Mutational analysis of a minibinder against a Phenylobacterium response regulator

The binder covers a largely nonpolar surface on its target, a response regulator from Phenylobacterium sp. This surface comprises an N-terminal helix, the proline-rich loop after it, a second helix edged with acidic residues, and a short segment near the C-terminus.

Target sequence: MTPIDSLMLATHDAVRAASQAWFAGGTGKTPSPAPGAFQPLPGTQALRVLIVEDEAIVAMSLESLIEDFGFEVCAIASTGEQAVALAASLRPDLILMDVNLIGDMDGVEAARRARKVVDARIVFVTAYGGEMLERIRATVPDSLVVAKPVMGPALLEAIERTRPQ

The starting design is a minibinder of 63 residues, with two helices joined by a loop: MTKRERYLLRRLKKQSKILQIAADAISAMPDKGSEKFKSDVMEFFILYIIFQGLLRAYREARQ

Computed backbone of the complex, before any changes:
């Protein structure tokens, strides 16, 4: 048995379990996200990325995408306070910042404070919001926003267009 | 095994573990009609698409 055979069985079990949960929760077709993951060009410079997200599955999705791009996830923070502290200590090249964080400090305020201690690119991740986009533009200029669920091409494009302070 | 094949196999093992963790979390959620549940399932299938891409790349690298 090859190493790939055992992980294929475990993966198919996971897909079956998620599909069963989806259909048990209601009527609907299997979710159809955008076409397959984008692979970055060889030789892309590896960025050190801080992910700020309090929802574990979303954090894992972002981590997987960042690794697909050939970048390094240096930490995952689940609160705005952690994000600011880790930005100061680890000095990432890029911060992926969820806007809606548990606690008193949301992602926009966390990003504002992080920019006082590190010169990092900031890309916000959000589940839509017109008013929030205006606040982001006013508070953290030169950042970009990517909608949830996060698709690889959109995230990579935002990362490449975001300028460090 | 080449460096690329080793890298892709490591990514596949990690991605498979992530999918197992996510599936367990989704199956355990009490409100399967909630917007959070629907969002988490969507993220699961994004993770699965990444796995499929890694698998394709691994098989191509072994040719």

All structures and binding outcomes described here are computed, not measured. Each round mutates the incumbent, the best design so far, and compares the variant with it.

Round 1 makes p.Ala25Leu in the binder's first helix, where alanine only grazes target Ile57. The calculations indicate that the mutation favors complex formation, and it is carried forward. Leu25 now rests against target Ile57, suggesting that the longer side chain covers hydrophobic surface that a methyl group can hardly reach.

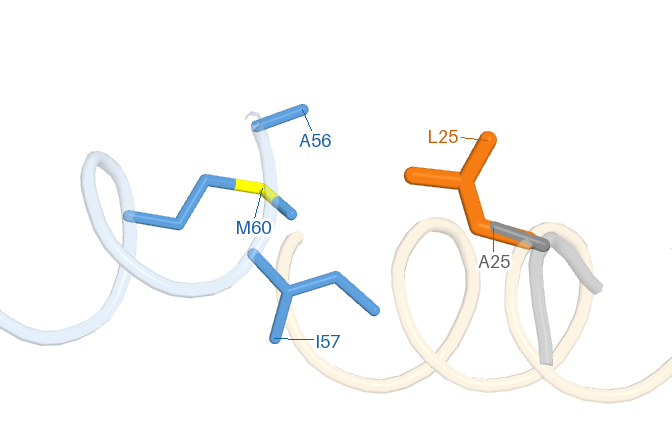
The p.Ala25Leu site beside target Ala56, Ile57 and Met60, with the old side chain gray, the new one orange and target residues blue. The close-ups each come from a single predicted structure, whose polar contacts are dashed; the text follows the consensus of the predictions, so the two can differ.

Round 2 tests p.Leu19Arg + p.Asp40Thr. Binder Leu19, in the first helix, lightly touches target Thr11 and Ala14, while Asp40, in the second, lies against target Ile57 and near the like charge of Glu55. The variant loses heavily on predicted affinity and is dropped. No reliable bound arrangement emerges, and this round alone cannot separate the two mutations.

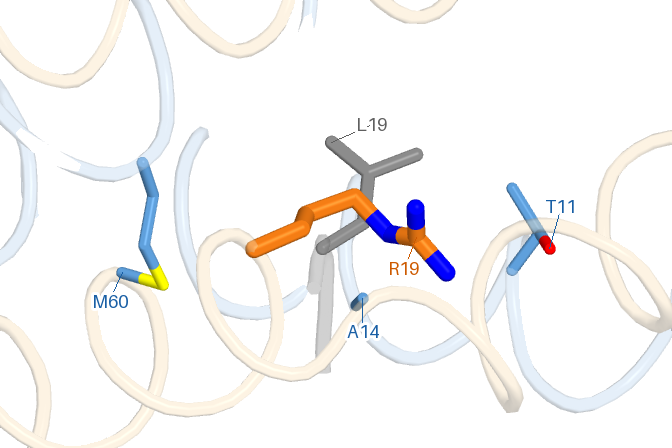
The p.Leu19Arg mutation overlaid on the incumbent's pose, with target Thr11, Ala14 and Met60.

Round 3 makes p.Phe51Ile + p.Leu54Phe in the second binder helix. Phe51 sits on target Leu7, Met8 and Thr11, and Leu54 just reaches target Asp68. The computed outcome is a large loss of binding, so the incumbent stays. The variant cannot be placed with confidence. Removing a well-seated ring and adding one beside an acid are both plausible causes.

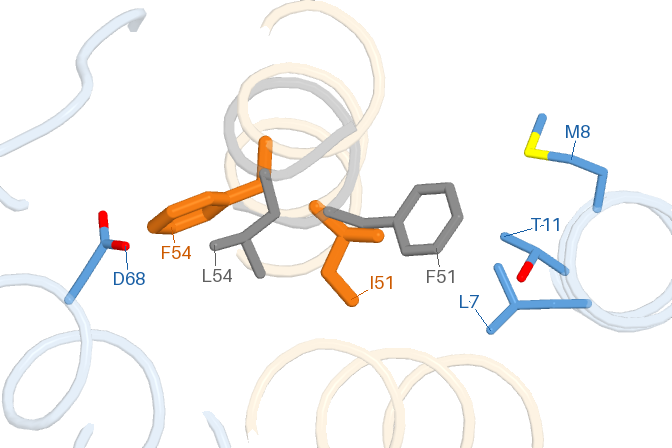
The p.Phe51Ile + p.Leu54Phe pair overlaid on the incumbent's pose, with target Leu7, Met8, Thr11 and Asp68.

Round 4 introduces p.Ile46Gln in the second helix, where isoleucine contacts target Pro149 and Met151. The calculations indicate that it is roughly neutral toward complex formation, and it is not kept. Gln46 only brushes target Pro33, Ser61, Val150 and Met151, and binder Glu43 loses its packing against target Val58 and Ser61. The isoleucine's hydrophobic contacts appear dispensable.

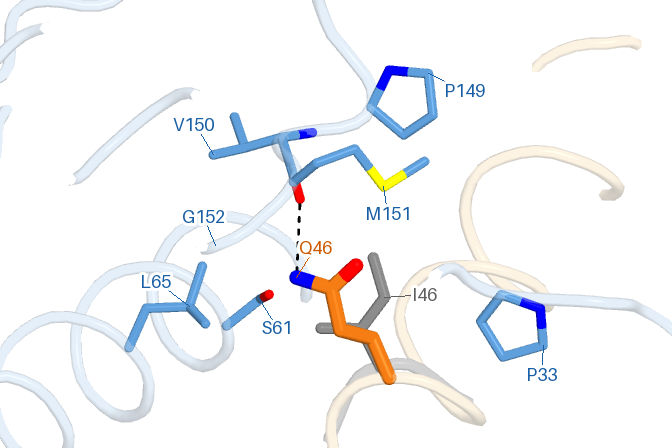
The p.Ile46Gln site among target Pro33, Ser61, Pro149, Val150 and Met151.

Round 5 tests p.Lys14Phe, replacing a first-helix lysine that forms salt bridges with target Glu63 and Glu67. Against the incumbent, the variant loses on predicted affinity and is set aside. Its bound position is uncertain, but phenylalanine cannot pair with either carboxylate, which probably accounts for the cost.

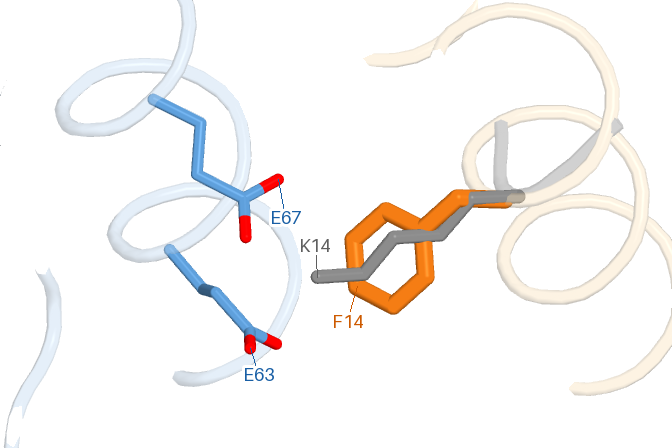
The p.Lys14Phe mutation overlaid on the incumbent's pose, with target Glu63 and Glu67.

Round 6 makes p.Leu19Arg alone, at the leucine that skims target Thr11 and Ala14. The outcome is a large loss of predicted binding, and the incumbent stands. Again there is no dependable model of the complex. Arginine alone is thus enough for a loss like that of round 2, perhaps because it brings a long, charged group into a mostly nonpolar space.

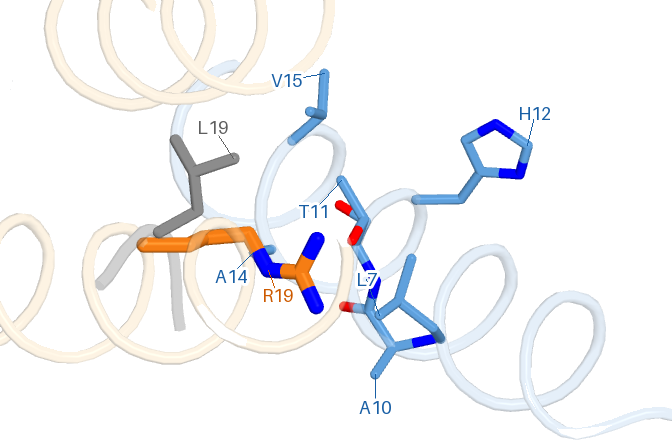
The p.Leu19Arg mutation overlaid on the incumbent's pose, near target Leu7, Ala10, Thr11, Ala14 and Val15.

Round 7 replaces the same lightly engaged leucine through p.Leu19Phe. The calculations indicate little effect on complex formation, so leucine remains. Phe19 settles against target Thr11, while binder Ser16 loses its hydrogen bond to that residue. The changes may offset each other, and the position seems to tolerate nonpolar bulk better than positive charge.

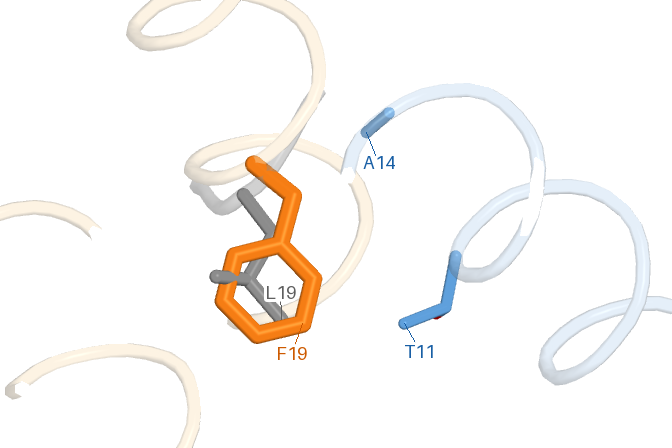
The p.Leu19Phe site facing target Thr11 and Ala14.

Round 8 introduces p.Ile49Gly in the second helix, where isoleucine leans on Pro33 of the target's proline-rich loop. The variant wins on predicted affinity by a wide margin and becomes the incumbent. Gly49 forms a backbone-to-backbone hydrogen bond with target Gly36, and binder Phe45 gains contact with target Thr30. Glycine usually destabilizes a helix, but removing the branched hydrophobic side chain may let the target loop fit closely enough to outweigh that cost.

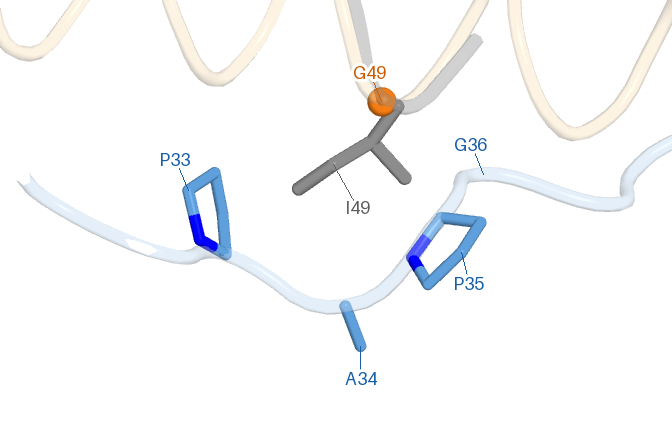
The p.Ile49Gly site beside target Pro33, Ala34, Pro35 and Gly36.

Round 9 tests p.Ala22Leu at a first-helix alanine already in contact with target Ile57. The modelled outcome is a large loss of binding, and alanine stays. Leu22 still meets target Ile57, but binder Ile26 loses that contact and binder Glu43 leaves target Val58. Binder Gln20 gains contact with target Ala10, and binder Asp40 is no longer close to target Glu55. The extra bulk probably wedges neighboring residues away from the target.

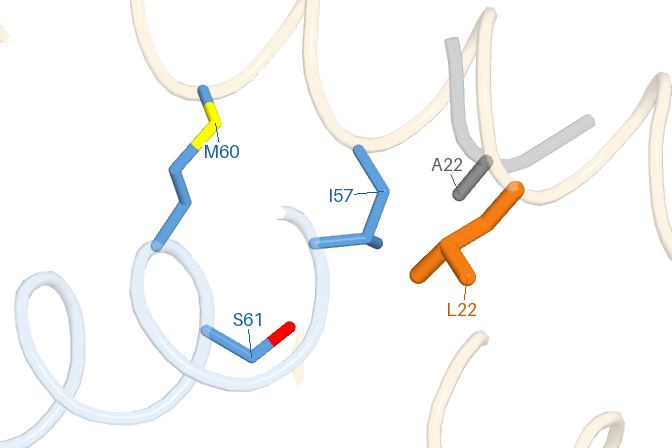
The p.Ala22Leu site with target Ile57, Met60 and Ser61.

Round 10 makes p.Leu47Phe in the second helix, where leucine lies against target Ser61. The calculations indicate that the mutation strongly disfavors complex formation, and it is discarded. There are no trustworthy new contacts to inspect, though a rigid ring may be too large for the space against this target helix.

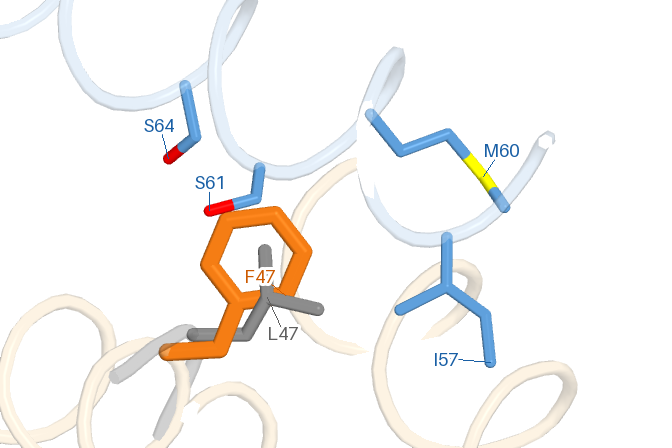
The p.Leu47Phe site with target Ile57, Met60, Ser61 and Ser64.

Round 11 introduces p.Arg4Pro near the binder's N-terminus, where arginine has no persistent target contact. The variant ties with the incumbent on predicted affinity and is not adopted. Pro4 likewise makes no steady contact, although binder Glu43 gains a hydrogen bond to the backbone of target Val150. Proline is presumably tolerated because it falls so early in the helix.

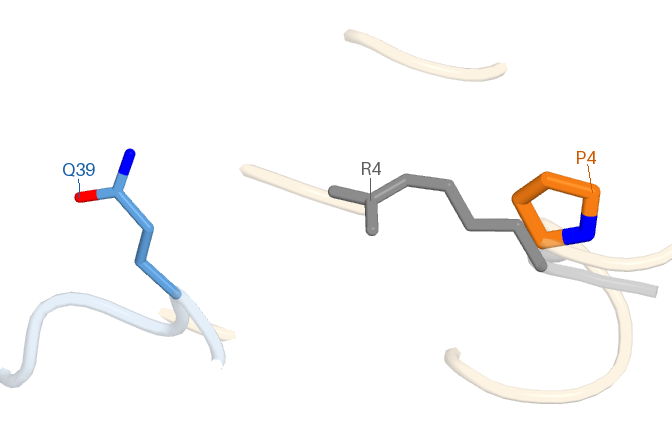
The p.Arg4Pro site with target Gln39.

Round 12 tests p.Glu43Tyr in the second helix. The glutamate touches target Val58 and Pro149 and hydrogen-bonds to target Ser61. The outcome is a gain in predicted binding, and the mutation is retained. Tyr43 lies against target Ile57, Val58, Ser61 and Pro149 and hydrogen-bonds to the backbone of Val150, while binder Ile46 loses contact with target Pro149. Tyrosine plausibly suits this site by offering a ring to its nonpolar walls and a hydroxyl to the exposed backbone.

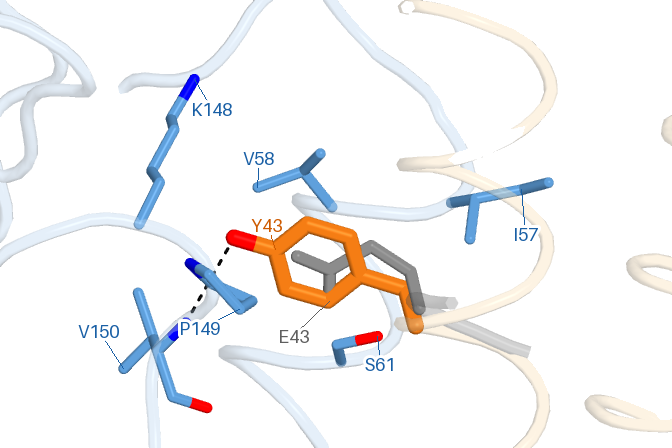
The p.Glu43Tyr site among target Ile57, Val58, Ser61, Pro149 and Val150.

Round 13 makes p.Phe45Leu + p.Leu47Tyr in the second helix. Phe45 rests on target Pro31 and Pro33, and Leu47 on target Ser61. The variant falls far behind the incumbent on computed affinity and is dropped. Its placement is unresolved. Round 10 makes the ring at binder position 47 a likely cause, but the effect of p.Phe45Leu is not isolated.

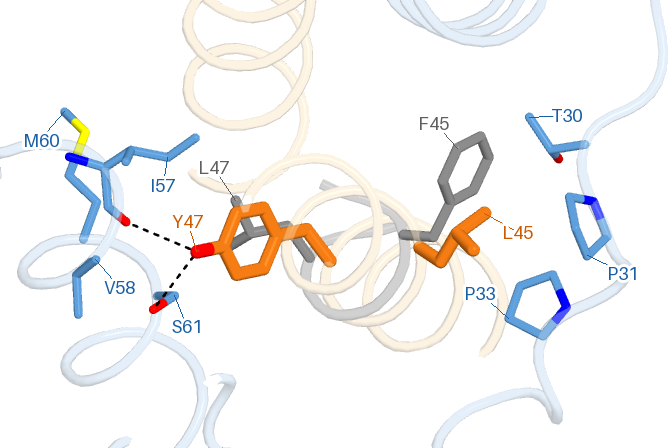
The p.Phe45Leu + p.Leu47Tyr pair with target Thr30, Pro31, Pro33, Ile57, Met60 and Ser61.

Round 14 combines p.Asp40Met + p.Ile46Gln. Binder Asp40 touches target Ile57 and sits near acidic Glu55, while binder Ile46 contacts target Met151. The calculations indicate that the pair favors complex formation, and both are carried forward. Met40 spreads over target Glu55, Ile57 and Val58. Gln46 contacts target Leu65 and Met151 and hydrogen-bonds to Ser61 and the backbones of Val150 and Gly152. Binder Tyr43 and Ala57 gain packing against target Val150 and Phe38, respectively, while binder Ala22 leaves target Ile57.

Relief of charge repulsion and the new hydrogen bonds may both contribute. Glutamine is neutral in round 4, but that design lacks Tyr43 and Gly49, so neither mutation can take sole credit here.

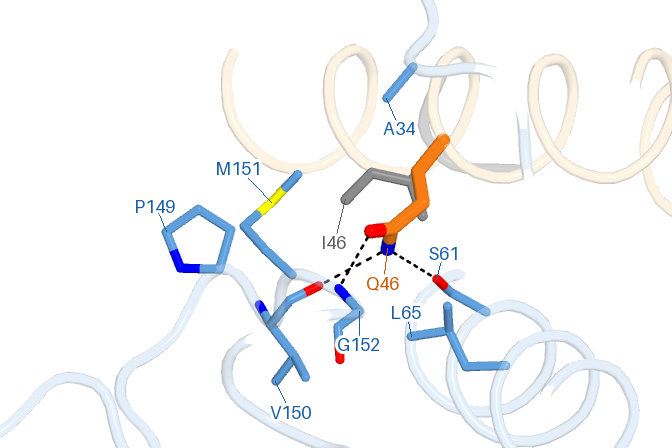
The p.Ile46Gln site with target Ser61, Leu65, Val150, Met151 and Gly152.

Round 15 introduces p.Lys32Tyr in the binder's connecting loop, where lysine touches target Ala21. The predicted outcome is no real change in binding, and lysine stays. Tyr32 reaches target Ala21 and Ala24, and binder Lys38 meets target Thr27. These contacts may be too peripheral to matter.

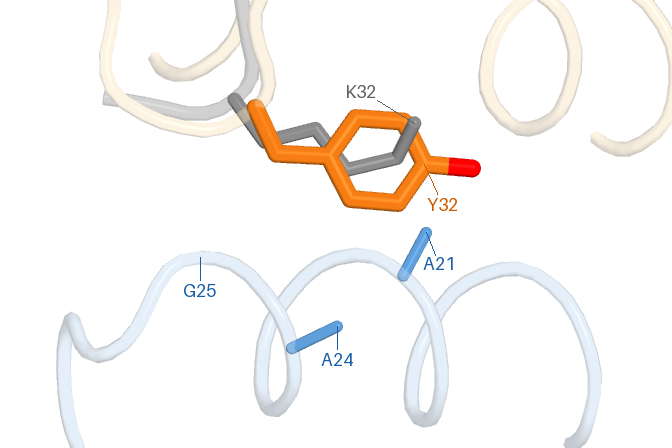
The p.Lys32Tyr site beside target Ala21, Ala24 and Gly25.

Round 16 tests p.Leu47Val at the leucine facing target Ser61. The variant ties on modelled affinity, leaving the incumbent in place. Val47 contacts target Ser61 and Ser64. Binder Lys14 and Met42 gain packing against target Glu67 and Met151, respectively, while binder Arg11 loses its salt bridge to target Glu67. A smaller aliphatic residue apparently fits where an aromatic one does not.

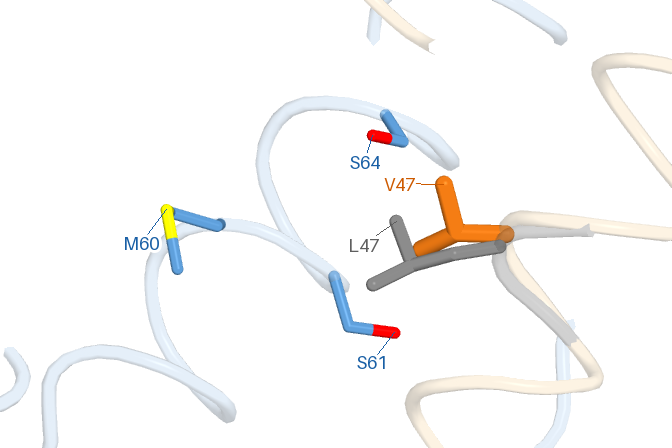
The p.Leu47Val site with target Met60, Ser61 and Ser64.

Round 17 makes p.Leu55Phe late in the second helix, where leucine covers target Ile4 and Met8. The calculations indicate that it is about neutral toward complex formation, and it is not kept. Phe55 covers the same residues, while binder Leu8 loses contact with target Phe38. Either hydrophobic side chain seems adequate for this patch.

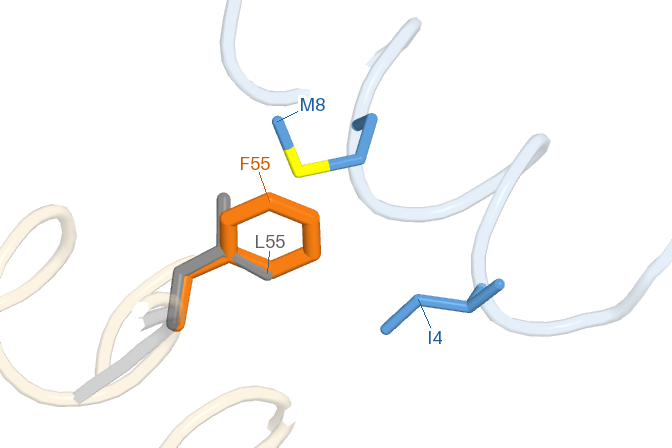
The p.Leu55Phe site against target Ile4 and Met8.

Round 18 introduces p.Gly49Asn at the glycine whose backbone bonds to target Gly36. The variant is level with the incumbent on predicted affinity, and glycine stays. Asn49 touches target Pro33 and hydrogen-bonds to the backbone of Ala34, while binder Leu8 and Ala57 leave target Phe38 and binder Lys38 meets target Thr27. Glycine therefore appears unnecessary if a compact polar residue can bond to the loop instead.

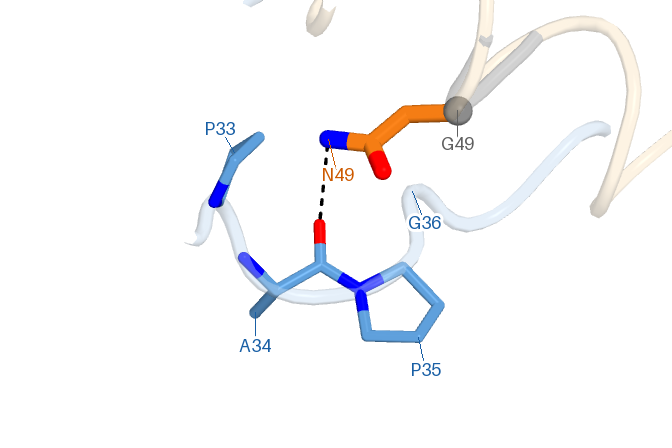
The p.Gly49Asn site beside target Pro33, Ala34, Pro35 and Gly36.

The best design overall is the round 14 variant, which carries p.Ala25Leu + p.Asp40Met + p.Glu43Tyr + p.Ile46Gln + p.Ile49Gly. It has a confidently modelled interface and is predicted to bind far better than the start.

Final sequence: MTKRERYLLRRLKKQSKILQIAADLISAMPDKGSEKFKSMVMYFFQLYGIFQGLLRAYREARQ

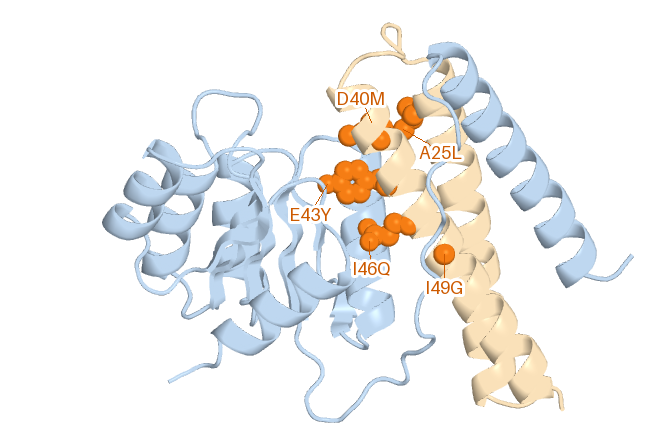
The final complex, with the target pale blue, the binder pale orange and side chains that differ from the start as orange spheres.

Against this target, the predictions favor nonpolar coverage of the patch around target Ile57 and Val58, together with hydrogen bonds to exposed backbone. On the binder, that means leucine at 25, tyrosine at 43, and methionine at 40 paired with glutamine at 46. Position 49, the site of the largest predicted gain, favors glycine or asparagine, both able to bond to the proline-rich loop. Lysine at 14 complements target Glu63 and Glu67. Binder Phe37, Phe44, Phe45, Tyr48 and Phe51 line the target's N-terminal helix and loop in the model, although none is tested alone.

The predictions also favor keeping binder position 22 small, 47 aliphatic, and 19 nonpolar, while positions 4, 32 and 55 accept the alternatives tried. The choices to avoid are arginine at 19, leucine at 22, an aromatic ring at 47, isoleucine at 49, and a hydrophobic replacement for the salt-bridging lysine at 14.